# Antibody side chains against a Rhodobacterales NAD-binding protein

Our target was an NAD-binding protein from Rhodobacterales.

Target sequence: MTAKVLNNMLAASHTAMTRLVLDWGDTQGVDEDKLLALIASASGQNWLASGFDAIEFARDGFGDDNSIGILAKDVSAALYIAPDSNTALPEAVQTAIRQLKPRVKS

Starting antibody Fv, with VH and VL each numbered sequentially: VH: EVQLVQSGAELKKPGESLKISCKASGYSFELHDVVWVRQMPGEGLEWMGSILPALDEIRYSLSFEGRVTFSVDKSTTTAYLQWSSLKVSDSAIYYCARDIYFFPPIDYFDPWGQGTLVTVSS VL: DIVMTQSPSSLSASVGDRVTITCRASQSISFLLNWYQQKPGKAPKVLIYAASRLQSGIPSRFSGSGSGSHFTLTISSLQPEDFATYYCQEYYSYGPLTFGQGTKVEIK

Structure prediction before any mutation:
Amino acid sequence: MTAKVLNNMLAASHTAMTRLVLDWGDTQGVDEDKLLALIASASGQNWLASGFDAIEFARDGFGDDNSIGILAKDVSAALYIAPDSNTALPEAVQTAIRQLKPRVKS
Amino acid sequence: EVQLVQSGAELKKPGESLKISCKASGYSFELHDVVWVRQMPGEGLEWMGSILPALDEIRYSLSFEGRVTFSVDKSTTTAYLQWSSLKVSDSAIYYCARDIYFFPPIDYFDPWGQGTLVTVSS
Amino acid sequence: DIVMTQSPSSLSASVGDRVTITCRASQSISFLLNWYQQKPGKAPKVLIYAASRLQSGIPSRFSGSGSGSHFTLTISSLQPEDFATYYCQEYYSYGPLTFGQGTKVEIK
């Protein structure tokens, strides 16, 4: 239980950051597929970035009953079991997850 | 191939102790929970709890806490289910299974061992 | 604890029939539900995970649907090898994980 919750906090972080990176790449005219390929072979590699085309929810926005929503639930579980003061980063991750909008591949 | 092979059927009397085994092969034993499931004669499946070998993280269902003990031997990739004092009501088939856990939320049991029949009678 | 209730407890149907089994959760569990098949004398095997995802190697006549507290397993055209008991299982809890009581499918 604890191990699963801690792992999923990282999954939520990967999701939030990878989605932000792709959005910023769009504003700079960076091709999504090429950026993901670069990330997969470099230090930014993570589960979501490497599996982006295979993970069905990778482009989803936040919904109460979807995988993105379950990431927010998992961050809440992690915050519950970690009662100490260092909660700002997980809370920022959760806020970012709740603000995700569907990402369309052009 | 990934396999879980359980020890053979047991015929015991009330009050006796018992330890049954679940030998795992074909995967990273330390990194997956082993779950135990009871099936009483003619009845459904009942989650007993789990053990994660890498962290020795054990969870028992409330119905089984204090009644059974889970353990593992990492060197033989074997999980154990143990009773200190059997009751007639412990007569059932006991399955072990590997917990497949992955996000997106995936949490299901695959594969299962073949089951160990435990019969407790006077 | 979340209580999972299946209906019907048993059914009889002919080869080729469409069979629907339902599972109700005592609270919302989103889509976090599995379906297992257990043939007589055998260990269970997973058919469907995440309410609607078909496991590799499972025939396409099996499908799952639902979200929240109401879920269904459908067999679109029943085959003789589908004689078995079917169980739903929630994994919304971080433990205990709860099975439904089972639905036995008999072939006429």
């Amino acid at each position: 239980m604890t191990a699963k919750v801690l792992n999923n906090m990282l999954a939520a972080s990967h999701t939030a950051m990878t989605r932000l990176v792709l959005d910023w790449g769009d504003t700079q005219g960076v091709d999504e597929d090429k950026l993901l390929a670069l990330i997969a072979s470099a230090s930014g590699q993570n589960w979501l970035a490497s599996g982006f085309d295979a993970i069905e929810f990778a482009r989803d926005g936040f919904g109460d009953d979807n995988s993105i929503g379950i990431l927010a639930k998992d961050v809440s579980a992690a915050l519950y079991i970690a009662p100490d003061s260092n909660t700002a980063l997980p809370e920022a991750v959760q806020t970012a997850i709740r603000q995700l909008k569907p990402r369309v591949k052009s | 191939e990934v396999q879980l092979v359980q020890s053979g059927a047991e015929l015991k009397k009330p009050g006796e102790s018992l330890k049954i085994s679940c030998k795992a092969s074909g995967y990273s034993f330390e990194l997956h929970d082993v779950v135990w499931v009871r099936q009483m004669p003619g009845e459904g499946l009942e989650w007993m709890g789990s053990i994660l070998p890498a962290l020795d993280e054990i969870r028992y269902s409330l119905s089984f806490e204090g009644r059974v003990t889970f353990s593992v031997d990492k060197s033989t990739t074997t999980a154990y289910l143990q009773w200190s004092s059997l009751k007639v009501s412990d007569s059932a088939i006991y399955y072990c299974a590997r917990d497949i856990y992955f996000f997106p939320p995936i949490d299901y049991f695959d594969p299962w061992g073949q089951g160990t029949l435990v019969t407790v009678s006077s | 604890d979340i209580v999972m209730t299946q209906s019907p407890s048993s059914l009889s149907a002919s080869v080729g029939d469409r069979v629907t089994i339902t599972c109700r959760a005592s609270q919302s569990i989103s889509f976090l539900l599995n379906w297992y098949q257990q043939k007589p004398g055998k260990a269970p095997k997973v058919l469907i995970y995440a309410a609607s995802r078909l496991q590799s190697g499972i025939p396409s006549r099996f499908s799952g649907s639902g979200s929240g507290s109401h879920f269904t397993l459908t067999i679109s055209s029943l085959q003789p090898e589908d004689f078995a008991t079917y169980y739903c299982q929630e994994y919304y809890s971080y433990g205990p994980l709860t099975f439904g009581q089972g639905t036995k499918v008999e072939i006429k």

Every structure and binding outcome here was a computational prediction, and none was measured.

## 1. VH P104F

We begin in CDR-H3 with VH P104F: predicted binding improved over the starting design. Proline had packed only against target F57. Phenylalanine kept that contact and reached target W47, S67, I70 and L71, a largely hydrophobic patch.

There were losses too: the VH D99 salt bridge to target K4, and the hydrogen bonds from VH Y101 to target K4 and N8. The broader packing apparently outweighed them. This candidate became the incumbent, the design to beat.

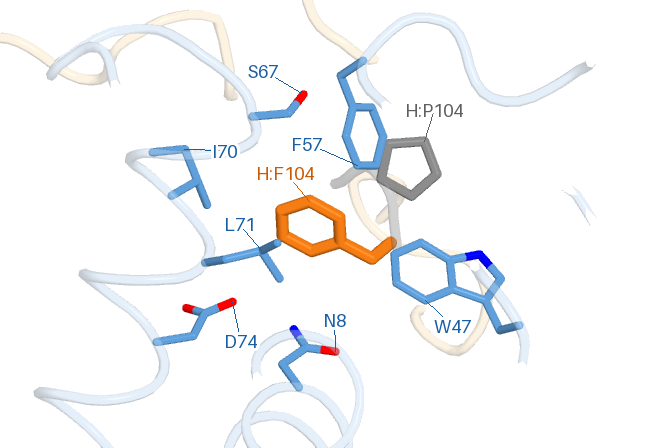
VH P104F near target W47, F57, I70 and L71, with the old side chain in gray, the new one in orange and target residues in blue. In every panel, a dashed line is a polar contact in that particular model; the discussion ignores those that don't recur across predictions.

## 2. VH F104Y and VL Y92Q

Carrying VH F104Y and VL Y92Q, the binder was predicted to bind far worse than the incumbent. Tyrosine at VH 104 kept only target F57, perhaps because its hydroxyl fitted poorly among nonpolar neighbors. In CDR-L3, VL Y92 had packed against target K73 and hydrogen-bonded to it through the backbone, whereas glutamine made no lasting contact. With both sites disturbed, we could not divide the blame.

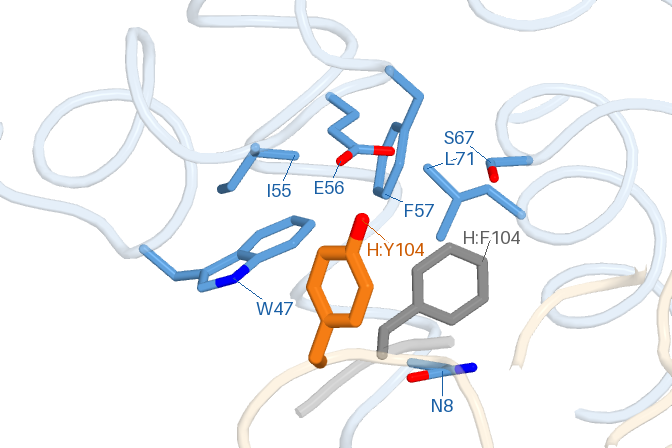
VH F104Y beside target W47, F57, S67 and L71.

## 3. VL Y94H

Predicted binding strength for the VL Y94H variant was lower than for the incumbent. This CDR-L3 tyrosine had packed on target M1, V5, K73 and A77 and hydrogen-bonded to K73 and D74. Histidine retained much of that, but lost the D74 bond and the K73 packing. The shorter ring probably could not reach as far as tyrosine's hydroxyl.

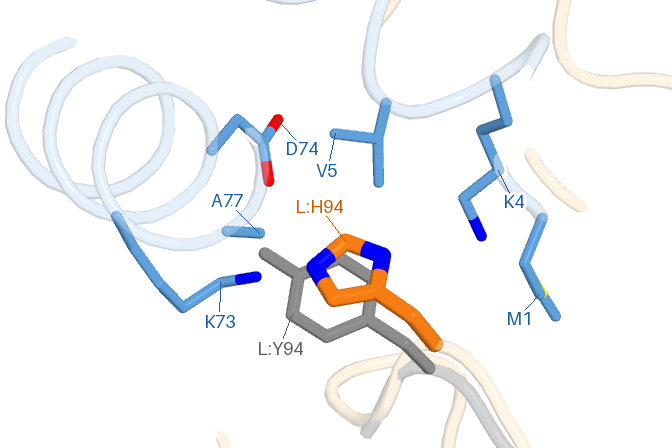
VL Y94H among target M1, V5, K73, D74 and A77.

## 4. VH Y101I and VL S30A

Next came VH Y101I with VL S30A: modelled binding improved over the incumbent. Yet both positions lost contacts. Isoleucine in CDR-H3 kept target K4 but left A3. Alanine in CDR-L1 still packed on target D65, without serine's hydrogen bond to that backbone or its contact with target I70.

Elsewhere, VH E57 gained contacts with target M1 and A3, and VH F104 reached target N8. The interface may have settled more favorably, though neither swap could be credited alone. Both were carried forward.

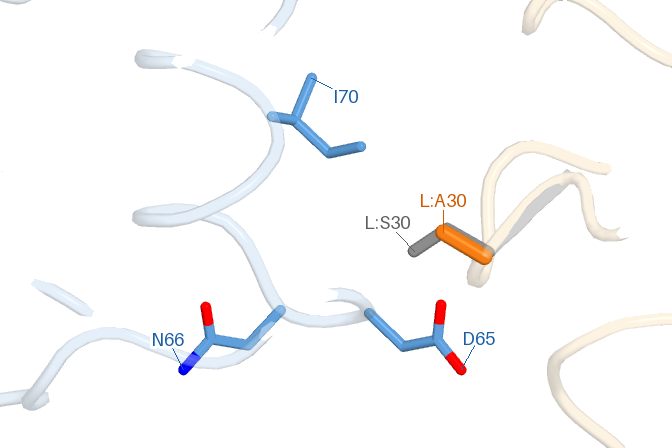
VL S30A next to target D65, N66 and I70.

## 5. VH I101W, VH F102M, VL S28N and VL R53K

With VH I101W, VH F102M, VL S28N and VL R53K, the binder was expected to bind better than the incumbent. Tryptophan's broad ring covered target A3 as well as K4, while methionine gave up phenylalanine's packing on target A3 and N7. The VL swaps preserved existing chemistry: N28 still hydrogen-bonded to target D65, and K53, in CDR-L2, kept the salt bridge to target E56.

The contacts offered no clear explanation for the gain. All four swaps entered the new incumbent.

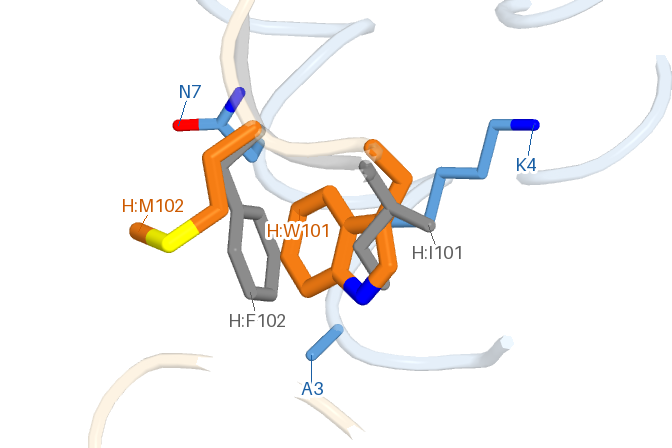
VH I101W and VH F102M near target A3, K4 and N7.

## 6. VH L52N, VH R59Q, VH F104I and VL F31L

For the candidate with VH L52N, VH R59Q, VH F104I and VL F31L, computed binding was far weaker than the incumbent's. In CDR-H2, N52 lost leucine's faint contact with target A3, and Q59 only grazed target M1, where arginine had packed. VH I104 picked up target N8 but left S67 and I70, and VL L31 also left S67. Trading both aromatic rings for smaller side chains plausibly loosened the packing on that helix.

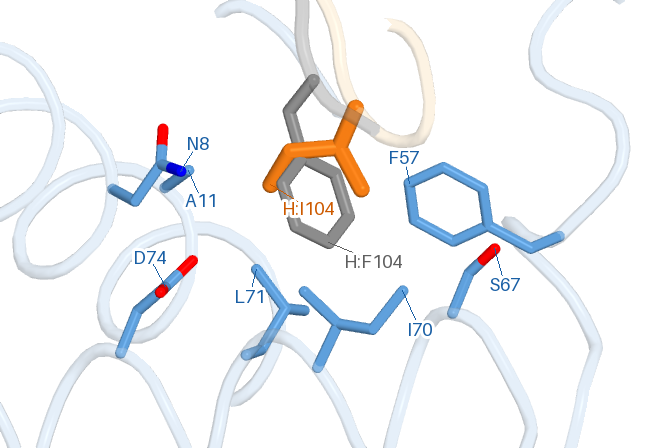
VH F104I with target N8, F57, S67, I70 and L71.

## 7. VH E57M, VH F104N, VL N28S and VL Y91D

Then VH E57M, VH F104N, VL N28S and VL Y91D: predicted binding deteriorated sharply versus the incumbent. VH E57 had hydrogen-bonded along the backbone of target M1, T2 and A3, a natural role for a carboxylate at the start of a helix. Methionine merely packed on T2. Small, polar VH N104 scarcely touched target F57, VL S28 lost the bond to target D65, and VL 91 remained marginal to target K4. Any of several losses could have mattered.

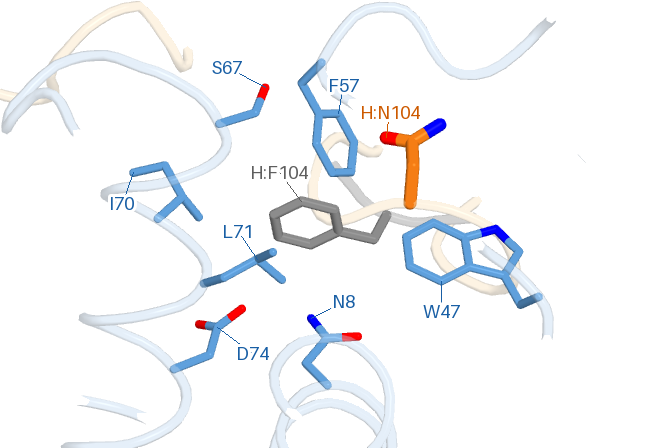
VH F104N near target F57, S67, I70 and L71.

## 8. VH F104I, VH D107I, VL Y92L and VL Y94H

Carrying VH F104I, VH D107I, VL Y92L and VL Y94H, the binder was modelled as binding far worse than the incumbent. Its placement on the target was too uncertain to read new contacts. We can say what was removed: the ring on the hydrophobic patch, the aspartate paired with target K4, and both tyrosines at target K73. Together, that was probably too much to lose.

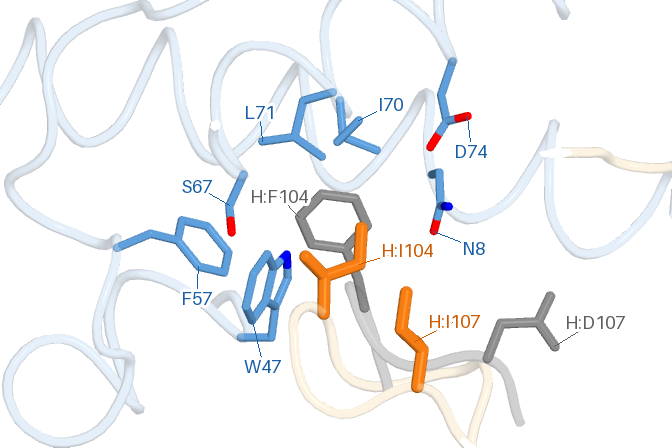
VH F104I and VH D107I, shown with target F57, I70 and L71.

## 9. VH L52R, VL N28G, VL Y91F and VL Y92R

Predicted strength with VH L52R, VL N28G, VL Y91F and VL Y92R fell far below the incumbent's. Again, no reliable binding arrangement emerged. VH L52 and VL Y91 had been peripheral, while VL N28 had bonded to target D65 and VL Y92 had held target K73. An arginine beside that lysine might be repelled, but this candidate could not establish it.

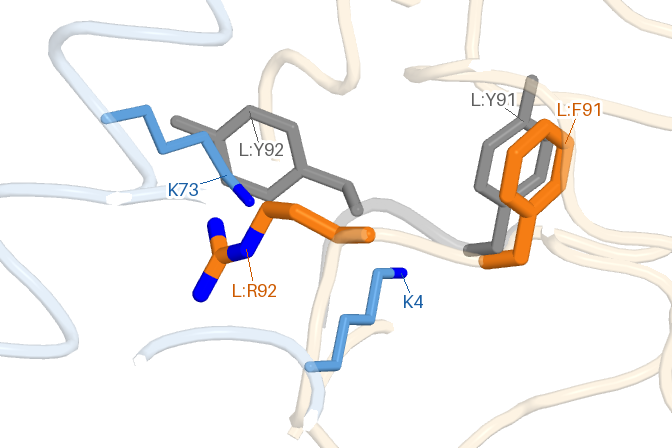
VL Y92R and VL Y91F near target K4 and K73, with the variant laid onto the earlier design's pose.

## 10. VL F31R

Now a single swap, VL F31R: expected binding deteriorated greatly versus the incumbent. This CDR-L1 phenylalanine had lain across target D65, N66, S67 and I70, where a loop meets a helix. You might expect arginine to pair with D65, but it only brushed that residue, and the VL N28 bond to D65 disappeared too. The site seemed to need a broad packing surface more than a complementary charge.

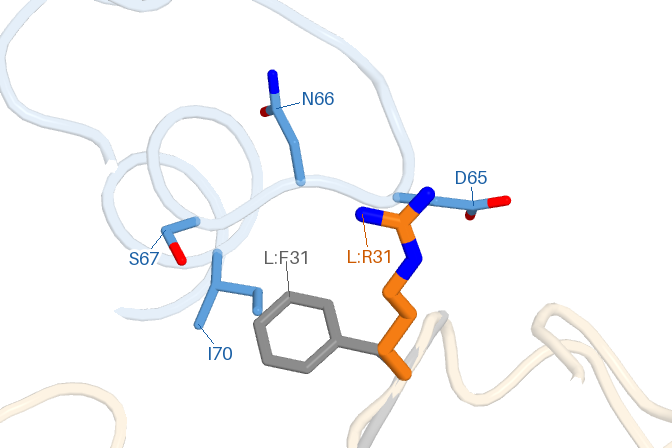
VL F31R facing target D65, N66, S67 and I70.

## 11. VL Y94L

Carrying VL Y94L, the binder was predicted to bind worse than the incumbent. Leucine kept only target V5, losing the packing on M1, K73, D74 and A77 and the hydrogen bonds to K73 and D74. Recall that histidine had also fallen short here. Tyrosine probably suited this mixed surface because it offered both a large ring and a polar tip.

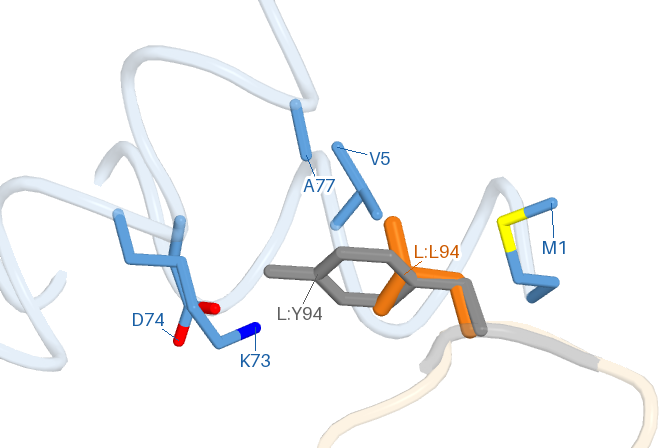
VL Y94L among target M1, V5, K73, D74 and A77.

## 12. VH F104P, VL N28S, VL A30S and VL K53R

Computed binding for the variant with VH F104P, VL N28S, VL A30S and VL K53R was far below the incumbent's. Each swap restored a starting residue. Proline touched target I70 and L71 but lost F57 and S67. VL S28 let go of target D65, VL S30 only skimmed that region, and VL R53 kept the bridge to target E56. The result fitted our first candidate's lesson about the ring at VH 104, without isolating it.

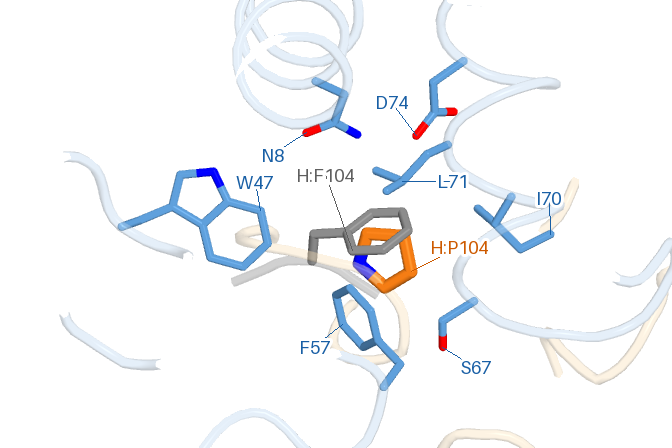
VH F104P beside target F57, S67, I70 and L71.

## 13. VH W101Y, VL L32A, VL Y92L and VL Y94L

With VH W101Y, VL L32A, VL Y92L and VL Y94L, predicted binding dropped steeply from the incumbent's. Every side chain shrank. VH Y101 lost target A3, VL A32 barely reached target I70, VL L92 lost target K73, and VL L94 kept only target V5 and A77. VL Y94L had already been unfavorable alone, and the other losses likely compounded it.

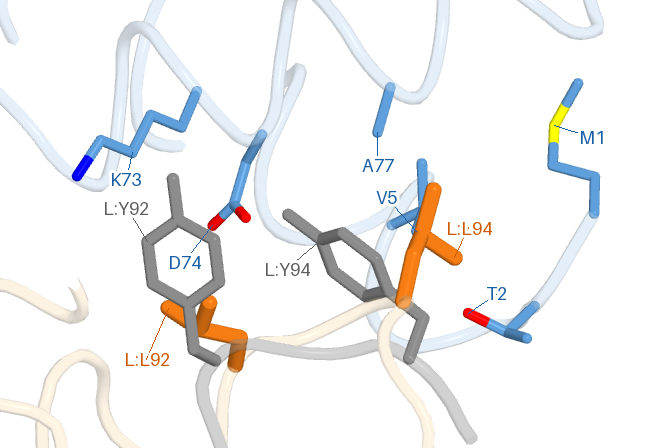
VL Y94L and VL Y92L near target V5, K73, D74 and A77.

## 14. VH R59V and VL Y92Q

Carrying VH R59V and VL Y92Q, the binder was expected to bind worse than the incumbent. Valine still packed on target M1, as arginine had. Glutamine, however, hardly touched target K73, and nearby VL Y94 lost its own hold on that lysine. VL Y94 had also lost its K73 bond in candidate 2, so VL Y92 may help position its neighbor. Neither candidate tested that swap alone.

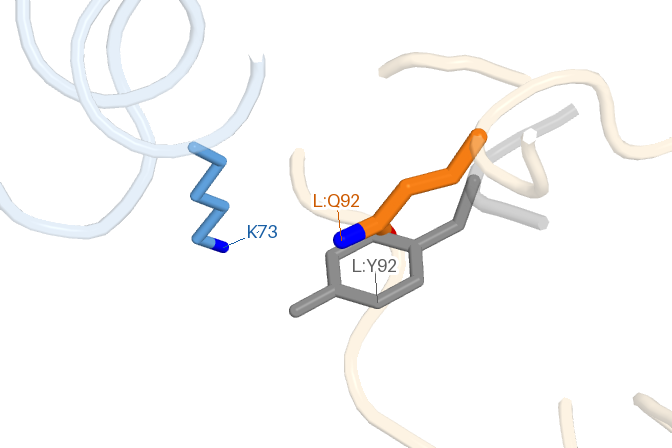
VL Y92Q next to target K73.

## 15. VH L55F and VL N28R

Modelled binding strength for VH L55F with VL N28R was about level with the incumbent's. In CDR-H2, phenylalanine only grazed target A3, just as leucine had. VL R28 replaced a hydrogen bond to target D65 with a salt bridge. That brought no evident benefit, perhaps because water competes well for charges at an interface's edge. The incumbent stayed.

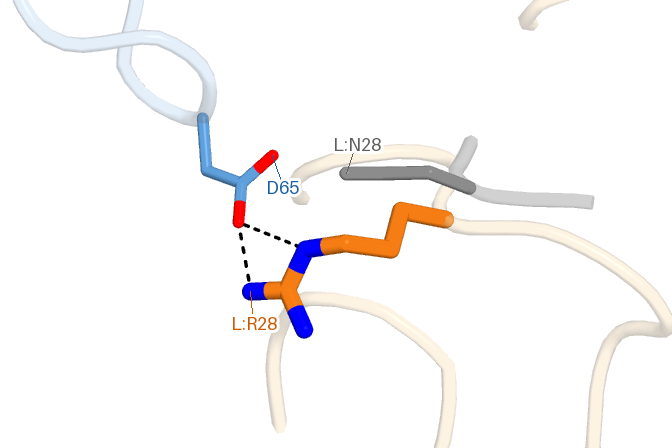
VL N28R beside target D65.

## 16. VL L32P

Next, VL L32P: predicted binding deteriorated severely versus the incumbent. Proline still packed on target I70, as leucine had, so that contact did not explain the drop. Proline restricts the backbone and lacks an amide hydrogen, and it may have distorted CDR-L1. The loss of the VL Y94 bond to target K73 suggested that the disturbance spread.

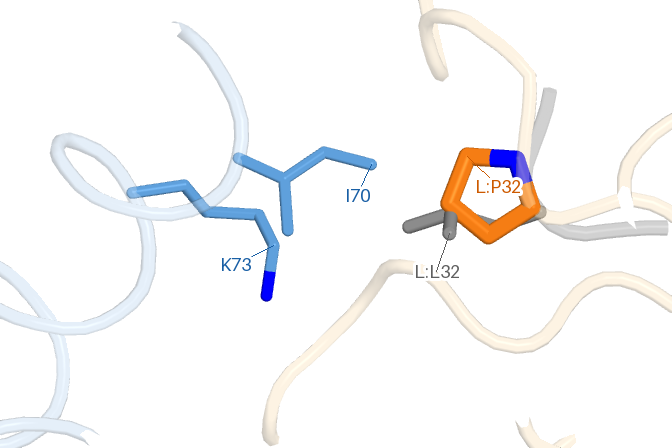
VL L32P with target I70 and K73.

## 17. VL N28K

Carrying VL N28K, the binder was predicted to bind much like the incumbent. Asparagine's hydrogen bond to target D65 vanished, and lysine found no stable partner. Alongside the arginine variant, this suggested that VL 28 contributed little, whether it made a hydrogen bond, a salt bridge or neither. We kept asparagine.

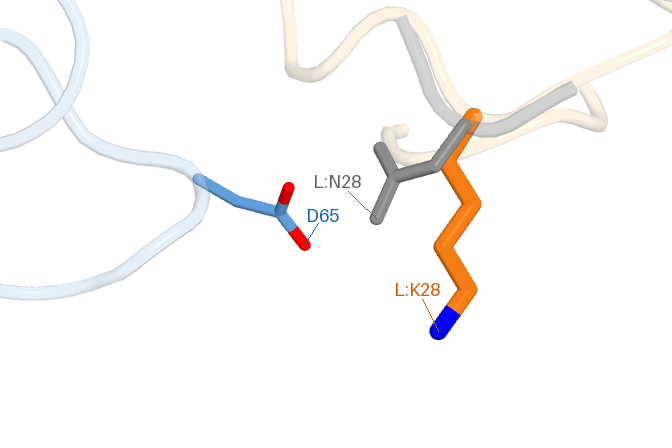
VL N28K near target D65.

## 18. VH L52I, VL L32N, VL Y94S and VL L97I

Computed binding with VH L52I, VL L32N, VL Y94S and VL L97I was far weaker than the incumbent's, and the complex could not be modelled with confidence. VH L52 and VL L97 had made little or no target contact. The likelier culprits were a polar residue replacing the leucine on target I70 and a small serine replacing the tyrosine at target K73 and D74, though neither swap was isolated.

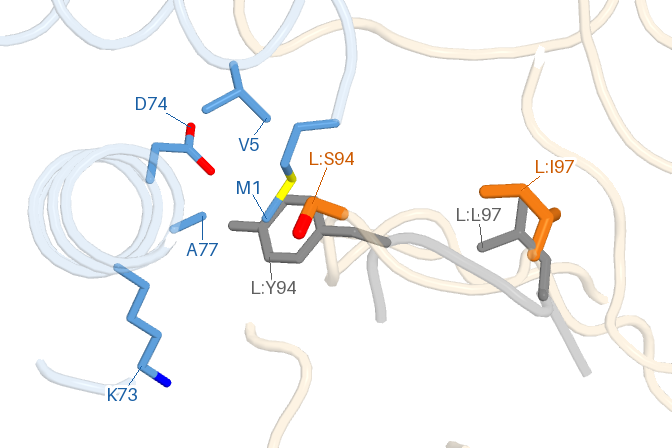
VL Y94S and VL L97I, shown with target M1, V5, K73, D74 and A77.

## What this target wants from a binder

The best design was candidate 5. It differed from the start by VH Y101W, F102M and P104F and by VL S28N, S30A and R53K. Its interface was modelled confidently, and its predicted binding was far better than the starting design's.

Final sequence: VH: EVQLVQSGAELKKPGESLKISCKASGYSFELHDVVWVRQMPGEGLEWMGSILPALDEIRYSLSFEGRVTFSVDKSTTTAYLQWSSLKVSDSAIYYCARDIWMFFPIDYFDPWGQGTLVTVSS VL: DIVMTQSPSSLSASVGDRVTITCRASQNIAFLLNWYQQKPGKAPKVLIYAASKLQSGIPSRFSGSGSGSHFTLTISSLQPEDFATYYCQEYYSYGPLTFGQGTKVEIK

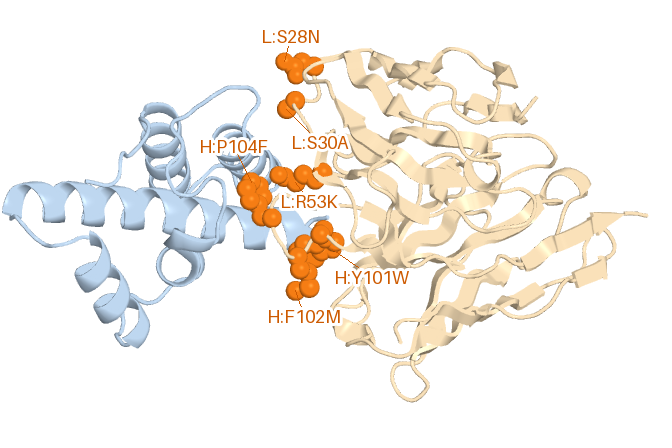
The whole final complex, with the target in pale blue, the binder in pale orange and side chains that differ from the start as orange spheres.

So what did the predictions favor? Above all, aromatic rings in three places: phenylalanine at VH 104 against target F57, S67, I70 and L71; phenylalanine at VL 31 across target D65, N66, S67 and I70; and tyrosine at VL 94, packing near target V5 and A77 while bonding to K73 and D74. Single swaps supported each of these. Tyrosine at VL 92 on target K73 and tryptophan at VH 101 on target A3 and K4 had support only from combined swaps.

Around those rings, the favored design kept VL L32 on target I70 and VH E57 at the target's N-terminus. It also paired VH D107 with target K4 and VL K53 with target E56, although these polar contacts were never tested individually. VL 28 tolerated asparagine, lysine or arginine.

The predictions argued against replacing the central rings with smaller or charged side chains, putting proline at VL 32, and giving up broad packing in the hope of a salt bridge.